# Mutating a minibinder against a SWIM-type domain-containing protein

Our target is a SWIM-type domain-containing protein from Chlamydomonadales.

Target sequence: MSGYDPDAAATAVSITRAGDACFAELEELVEGNPGTDIPDDILASLHLLFGKNLAKALEVVDAGGITAHVGERSGRTVYKVPGRGDVYTVFPSHYCSCQSFMYDIVGRGEAVYCKHQLAVRLASVLRRVARAPCSDQDLARRLLGEGGVG

Starting binder: MKKTVDEAIEELTDKAFEAIEENPNSENIPKIAEKIQKEVIKEAKKYEDDPDAVIELLERFFEVFQMMMAEALKLQ

Predicted starting complex, target first:
Amino acid sequence: MSGYDPDAAATAVSITRAGDACFAELEELVEGNPGTDIPDDILASLHLLFGKNLAKALEVVDAGGITAHVGERSGRTVYKVPGRGDVYTVFPSHYCSCQSFMYDIVGRGEAVYCKHQLAVRLASVLRRVARAPCSDQDLARRLLGEGGVG
Amino acid sequence: MKKTVDEAIEELTDKAFEAIEENPNSENIPKIAEKIQKEVIKEAKKYEDDPDAVIELLERFFEVFQMMMAEALKLQ
């Protein structure tokens, strides 16, 4: 009977909220000045919150290829993040199809977000996500097929 | 008539708690999570002619998935 810690759950909520504030600040900055680099103070805050996964997430953003598939009628959005030999399905606040999400986030509570979840949040606020509208049927197919969830 | 999305989520949640009760060792939680994820996909495929239901089921389930697994652990 181990792995779960009620204080860790409260801490995770606090980290999520502080992260959201950092992302909102960055988004506002980018809106006013597209193409800006992430300020050092925002990077320091993000590093305090997310640790080593921040640098990994920045590498994922720099590699490119993060795509938002948007259902034309529903407006629902699913992110695809390229990896080595695989493409991961991401709901940025809730889920990633990678093994780190299942083992490190869900199974051990060792971090709040995996690098792919962070990368989607960062790429979105930095306006580095390719948008790909599709039918809701195509979106469902992408979720259910190989390379989708699971 | 297919189950509603609400009913499917409730059934998947029950399966998660049951699986944890049967194997309460925290080292098994990632395997249980993977198994439940596969069950979610299997259930969603039953709605494949209704794209909105597919997307709703998956979105709503994953919104609660991490908390559901954490809550299931507290029962040990």
């Amino acid at each position: 009977m181990s792995g779960y810690d009620p204080d860790a759950a409260a801490t995770a909520v606090s980290i999520t909220r502080a992260g959201d504030a950092c992302f909102a600040e960055l988004e506002e900055l980018v809106e006013g000045n597209p193409g800006t680099d992430i300020p050092d103070d925002i990077l320091a805050s993000l590093h305090l919150l997310f640790g080593k996964n921040l640098a990994k997430a920045l590498e994922v953003v720099d590699a490119g290829g993060i795509t938002a598939h948007v259902g034309e009628r529903s407006g629902r959005t699913v992110y695809k993040v390229p990896g080595r030999g695989d493409v991961y399905t991401v709901f940025p606040s809730h889920y990633c199809s990678c093994q780190s999400f299942m083992y490190d986030i869900v199974g051990r509570g060792e971090a709040v977000y995996c690098k792919h979840q962070l990368a989607v949040r960062l790429a979105s606020v930095l306006r580095r996500v390719a948008r790909a509208p599709c039918s809701d049927q195509d979106l469902a197919r992408r979720l259910l097929g190989e390379g989708g969830v699971g | 008539m297919k189950k509603t999305v609400d009913e499917a989520i409730e059934e998947l949640t029950d399966k998660a708690f049951e699986a944890i009760e049967e194997n309460p060792n925290s080292e098994n939680i990632p395997k249980i999570a993977e198994k439940i994820q596969k069950e979610v996909i299997k259930e969603a495929k039953k709605y494949e002619d209704d794209p909105d239901a597919v997307i709703e089921l998956l979105e709503r389930f994953f919104e609660v998935f991490q908390m559901m697994m954490a809550e299931a652990l507290k029962l040990q």

Every structure and binding effect here comes from a prediction model, not from a laboratory measurement.

## Step 1: Ala33 to Ile, Glu48 to Ile, Glu63 to Asp

With these binder mutations, computed binding goes down, so the starting design remains our baseline. Ile33, in helix 2, packs against target Met102 and Val106, which alanine only grazed. In the following loop, Ile48 keeps a backbone hydrogen bond to target Gln137. But the shorter Asp63, in helix 3, nearly loses target His94, and binder Phe65 leaves target Met102.

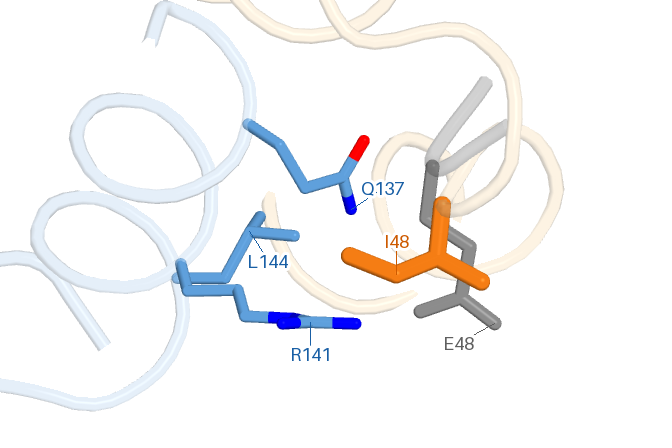
Glu48 to Ile near target Gln137, Arg141 and Leu144, with the old side chain gray, the new one orange and target residues blue. These views use one predicted model apiece and draw its polar contacts as dashes; the description keeps to bonds found in a majority of the models.

## Step 2: Ile29 to Lys, Glu48 to Lys, Leu73 to Val

Predicted affinity is about unchanged, and we keep the baseline. Lys29, in helix 2, lies against target Gly107 as isoleucine did. Lys48 loses the backbone bond to target Gln137, while position 73 has no steady contact either way.

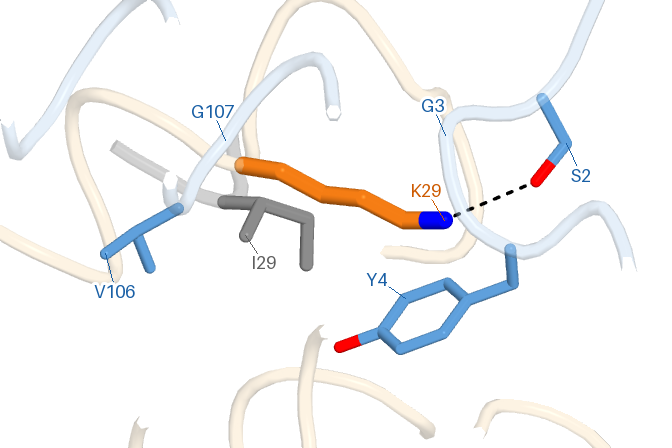
Ile29 to Lys beside target Tyr4, Val106 and Gly107.

## Step 3: Lys31 to Asp, Leu58 to Ser, Ala70 to Ile, Leu73 to Ala

This variant underperforms in silico and is set aside. Asp31, Ile70 and Ala73 make no steady target contact. Ser58, in helix 3, still touches target Leu143, but a small polar group probably suits that greasy neighbor less than leucine does.

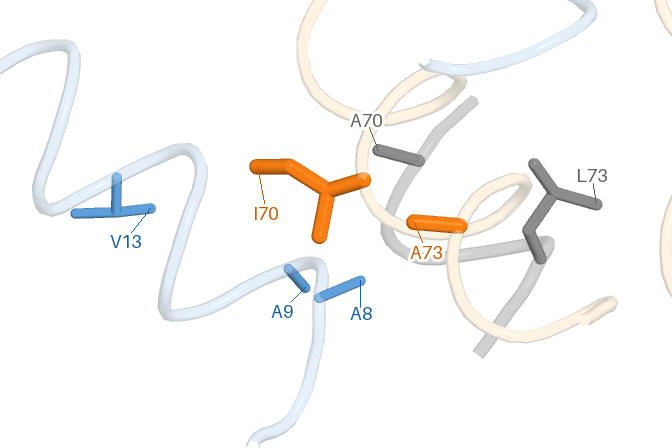
Leu73 to Ala and Ala70 to Ile near target Ala8, Ala9 and Val13, with the old binder laid onto the new pose.

## Step 4: Ser26 to Trp, Phe62 to Ser

The modelled interaction gets weaker, so the baseline stays. Trp26, in helix 2, reaches target Arg108. In helix 3, Phe62 lay against target Phe91 and Tyr95, whereas serine hydrogen-bonds to target His94 instead. That bond may be poor compensation for the lost aromatic packing.

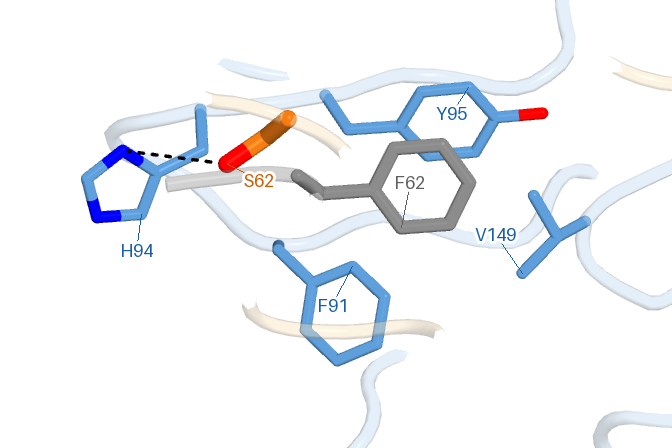
Phe62 to Ser near target Phe91, His94 and Tyr95.

## Step 5: Lys31 to Asp, Ile55 to Val, Glu63 to Asn

These mutations are expected to reduce affinity, and we drop them. Asp31 loses lysine's faint touch on target Tyr103, and Asn63 gains a hydrogen bond to target His94. In helix 3, Val55 keeps target Arg76, Leu139 and Ala140 but loses Asp136 and Leu143, suggesting that isoleucine's extra carbon is useful.

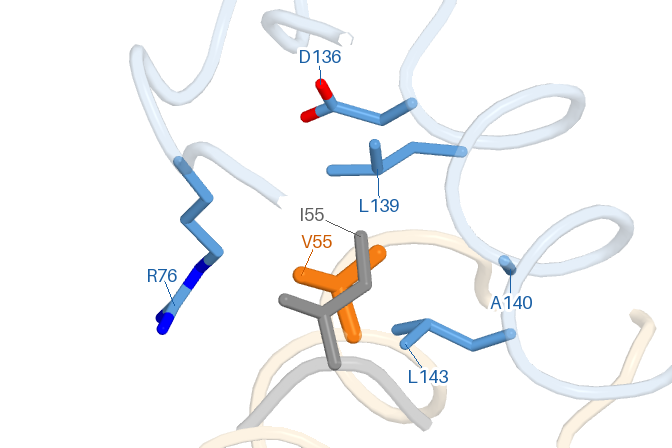
Ile55 to Val among target Arg76, Asp136, Leu139, Ala140 and Leu143.

## Step 6: Ser26 to Gln, Ala33 to Ile, Glu63 to Ser

Computed binding holds roughly level, and the baseline stands. Gln26 hydrogen-bonds to the backbone of target Gly107, Ile33 covers target Met102 and Val106, and Ser63 stays on target His94. Losses elsewhere may offset the gains: binder Pro30 leaves target Gly107, and binder Gln37 stops packing against target Tyr95.

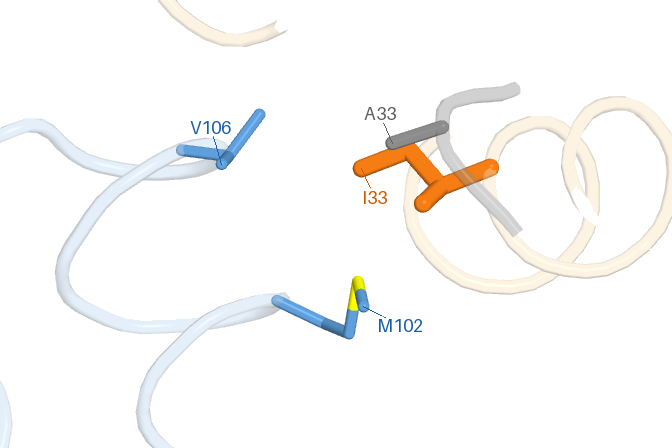
Ala33 to Ile facing target Met102 and Val106.

## Step 7: Ile29 to Val, Ala44 to Pro, Lys45 to Ala, Glu59 to Asn

This variant is far less likely to bind, by the model, and is discarded. No reliable pose emerges, so we can only infer why. Proline may disrupt helix 2, Ala45 removes a side chain that rested on target Leu144, and neutral Asn59 cannot keep glutamate's salt bridge to target Arg76.

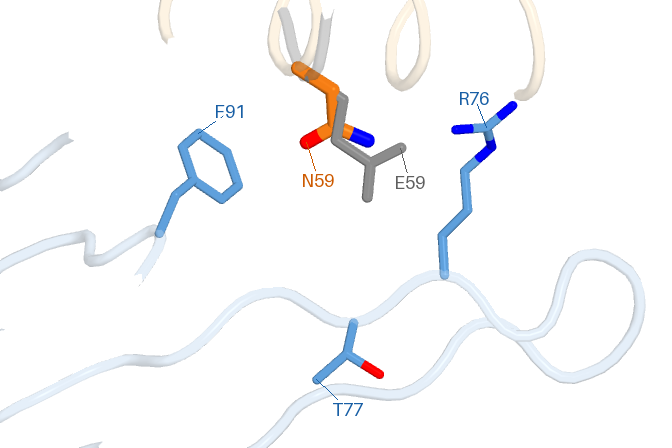
Glu59 to Asn near target Arg76, Thr77 and Phe91.

## Step 8: Pro51 to Val, Phe62 to Trp

The modelled interaction gets stronger, and this becomes the baseline. The pose shifts. Val51, at the start of helix 3, keeps target Asp136 and trades Gln137 for the nonpolar Leu139 and Ala140. Trp62 gives up target Phe91 but spans Tyr95, Phe101, Met102 and Val106, a hydrophobic patch that plausibly suits its broad ring. Binder Asp52 also escapes the like charge of target Asp136. We cannot divide the credit between the mutations.

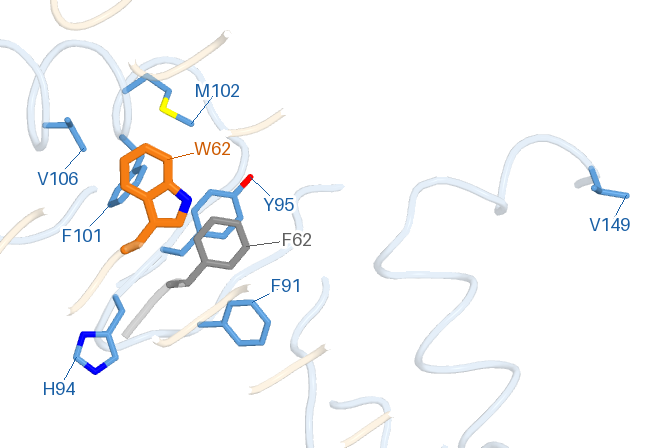
Phe62 to Trp among target Phe91, Tyr95, Phe101, Met102 and Val106.

## Step 9: Glu63 to Asp, Leu75 to Asn

Against the new baseline, computed binding goes down, so neither mutation is kept. Asp63 adds a hydrogen bond to target His94, and position 75 has no steady contact before or after. Binder Trp62 loses target Val106, which may matter more than the added bond.

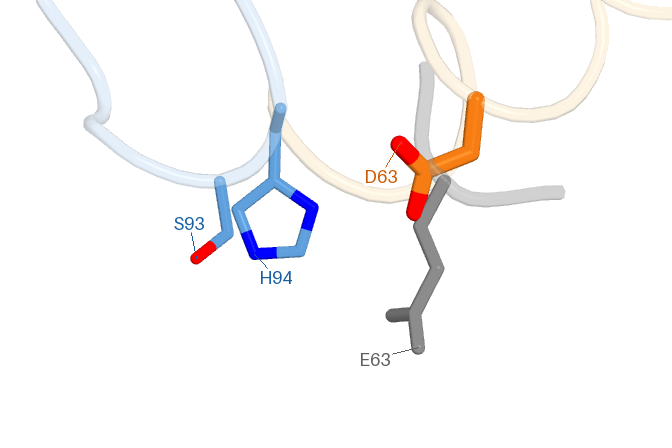
Glu63 to Asp beside target Ser93 and His94.

## Step 10: Ala33 to Val, Glu48 to Leu

This pair is expected to reduce affinity sharply, and the baseline holds. Yet Val33 settles onto target Met102 and Val106, and Leu48 onto target Ala140, all barely touched before. Binder Glu34 does lose target Met102, but the contacts don't explain so large a drop.

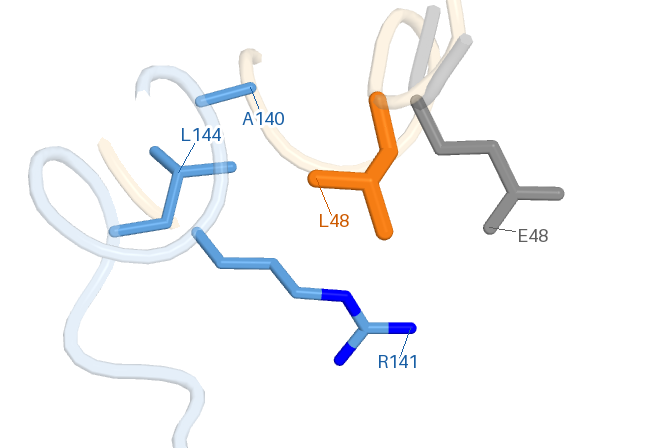
Glu48 to Leu near target Ala140, Arg141 and Leu144.

## Step 11: Thr13 to Leu, Ile29 to Arg, Ala33 to Val, Val54 to Ala

This combination outperforms in silico and becomes the baseline. Val33 again fills in against target Met102 and Val106. Leu13, in helix 1, makes no steady target contact, Arg29 loosens from target Gly107, and Ala54 withdraws from target Leu143 and Leu144. Meanwhile binder Glu34 gains a hydrogen bond to target Tyr103, and binder Leu58 meets target Tyr95. Perhaps the smaller Ala54 lets the helices settle differently.

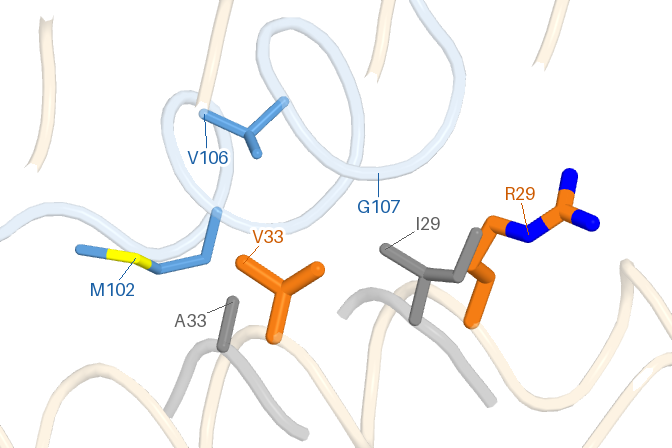
Ala33 to Val and Ile29 to Arg near target Met102, Val106 and Gly107.

## Step 12: Gln37 to His, Glu48 to Leu, Asp52 to Ser

These mutations are expected to enhance affinity, and we carry them forward. His37, in helix 2, keeps glutamine's hydrogen bond to target Tyr95 and its contact with Met102, while adding ring packing against the tyrosine. Leu48 now covers target Ala140 and Leu144, a natural match for a nonpolar side chain. Ser52 stays against target Arg76 without the salt bridge. Both mutations from step 10 are now in the baseline, so their effect seems to depend on their surroundings.

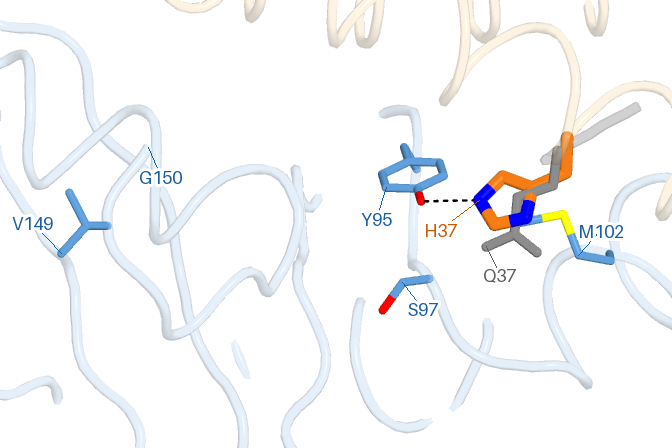
Gln37 to His beside target Tyr95, Ser97 and Met102.

## Step 13: Leu58 to Trp, Gln66 to Met

The modelled interaction gets much weaker, and we keep the baseline. Trp58 adds target Leu143 and Leu144 to leucine's Phe91 and Tyr95, but binder Ile55 loses that same Leu143, hinting at crowding. Further along helix 3, Met66 still touches target Phe101 and Val106 but cannot make glutamine's hydrogen bond to the backbone of target His94.

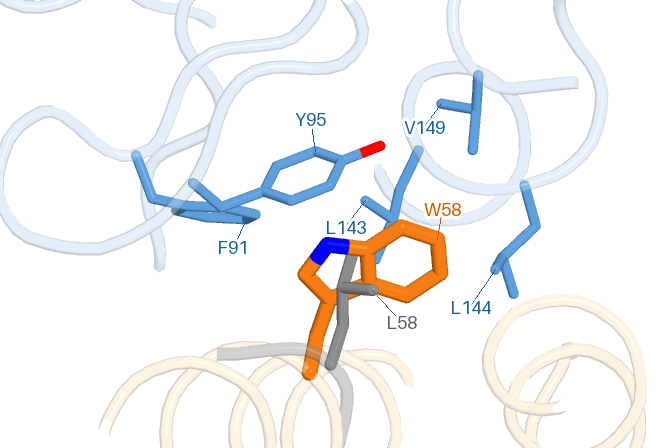
Leu58 to Trp among target Phe91, Tyr95, Leu143 and Leu144.

## Step 14: Ile55 to Leu, Glu59 to Ala, Phe65 to Leu, Lys74 to Tyr

Computed binding falls steeply, so the baseline is unchanged. Contacts thin out along helix 3: Leu55 loses target Val78 and Phe91, Ala59 loses target His94, and Leu65 no longer reaches target Val106. Tyr74 only brushes target Tyr4. Binder Gln66 also loses its hydrogen bond, so the damage may be cumulative.

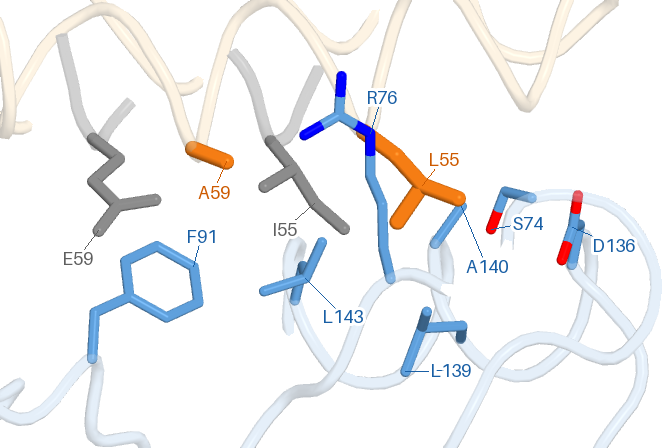
Ile55 to Leu and Glu59 to Ala near target Arg76, Phe91 and Leu143.

## Step 15: Ala44 to Leu, Glu56 to Asp

The variant performs about the same in silico, and the baseline stays. Leu44, in helix 2, firms up a faint contact with target Leu144. Asp56 and binder Glu59 form salt bridges to target Arg76, but binder Ser52 leaves that arginine and binder Ile55 leaves target Val78, perhaps cancelling the gain.

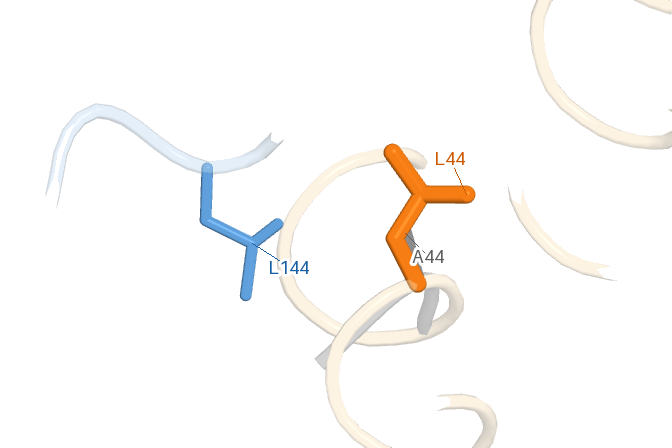
Ala44 to Leu beside target Leu144.

## Step 16: Glu34 to Arg, His37 to Gly, Leu58 to Ala

By the model, this variant is much less likely to bind, and we reject it. Arg34 loses the hydrogen bond to target Tyr103, Gly37 has no side chain to offer target Tyr95 or Met102, and Ala58 retreats from target Phe91 and Tyr95. The pose shifts, plausibly because these supports vanish together.

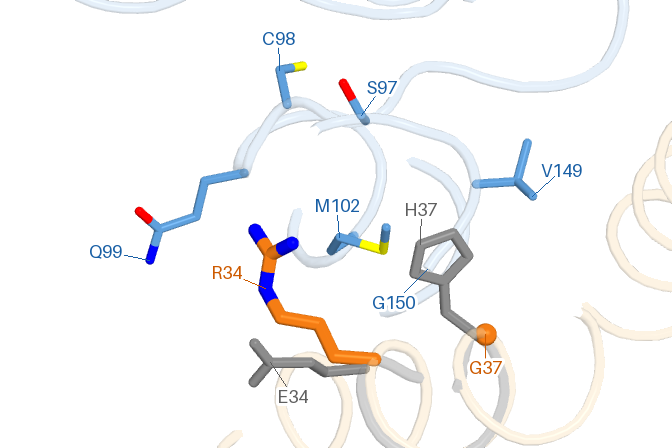
Glu34 to Arg and His37 to Gly near target Ser97, Gln99 and Met102, with the old binder laid onto the new pose.

## The resulting design

The best design combines steps 8, 11 and 12. It far outperforms the start in silico, with a confidently predicted interface.

Final binder: MKKTVDEAIEELLDKAFEAIEENPNSENRPKIVEKIHKEVIKEAKKYLDDVSAAIELLERFWEVFQMMMAEALKLQ

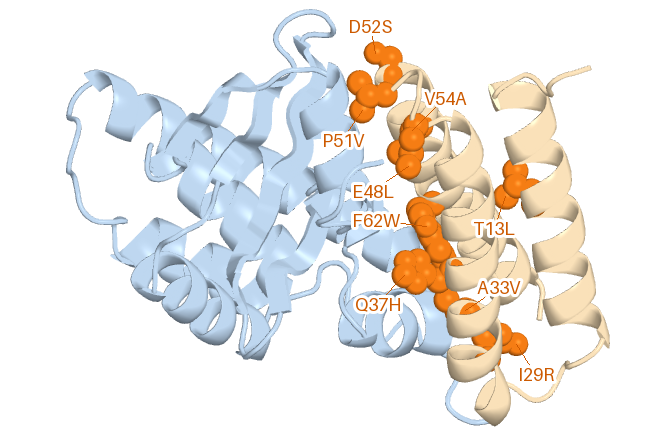
The whole final complex, with the target pale blue, the binder pale orange and side chains that differ from the start as orange spheres.

## What this target wants

Mutations always came in groups, so these preferences are inferences. The predictions favor nonpolar packing from binder helices 2 and 3: a large aromatic at 62 against target Tyr95, Phe101, Met102 and Val106, with Val33 and Phe65 alongside. They favor Ile55 and a medium-sized Leu58 around target Phe91, and Leu48 and Val51 by target Ala140, with a small residue at 54.

The favored polar contacts are hydrogen bonds from binder Glu34 to target Tyr103, binder His37 to target Tyr95, and binder Gln66 to the backbone of target His94. Salt bridges to target Arg76 appear optional.

The predictions argue against shrinking 55, 58 or 62, enlarging 58, placing aspartate at 63, or putting proline in helix 2. Above all, they favor judging each side chain together with its neighbors, since added contacts alone do not reliably raise computed binding.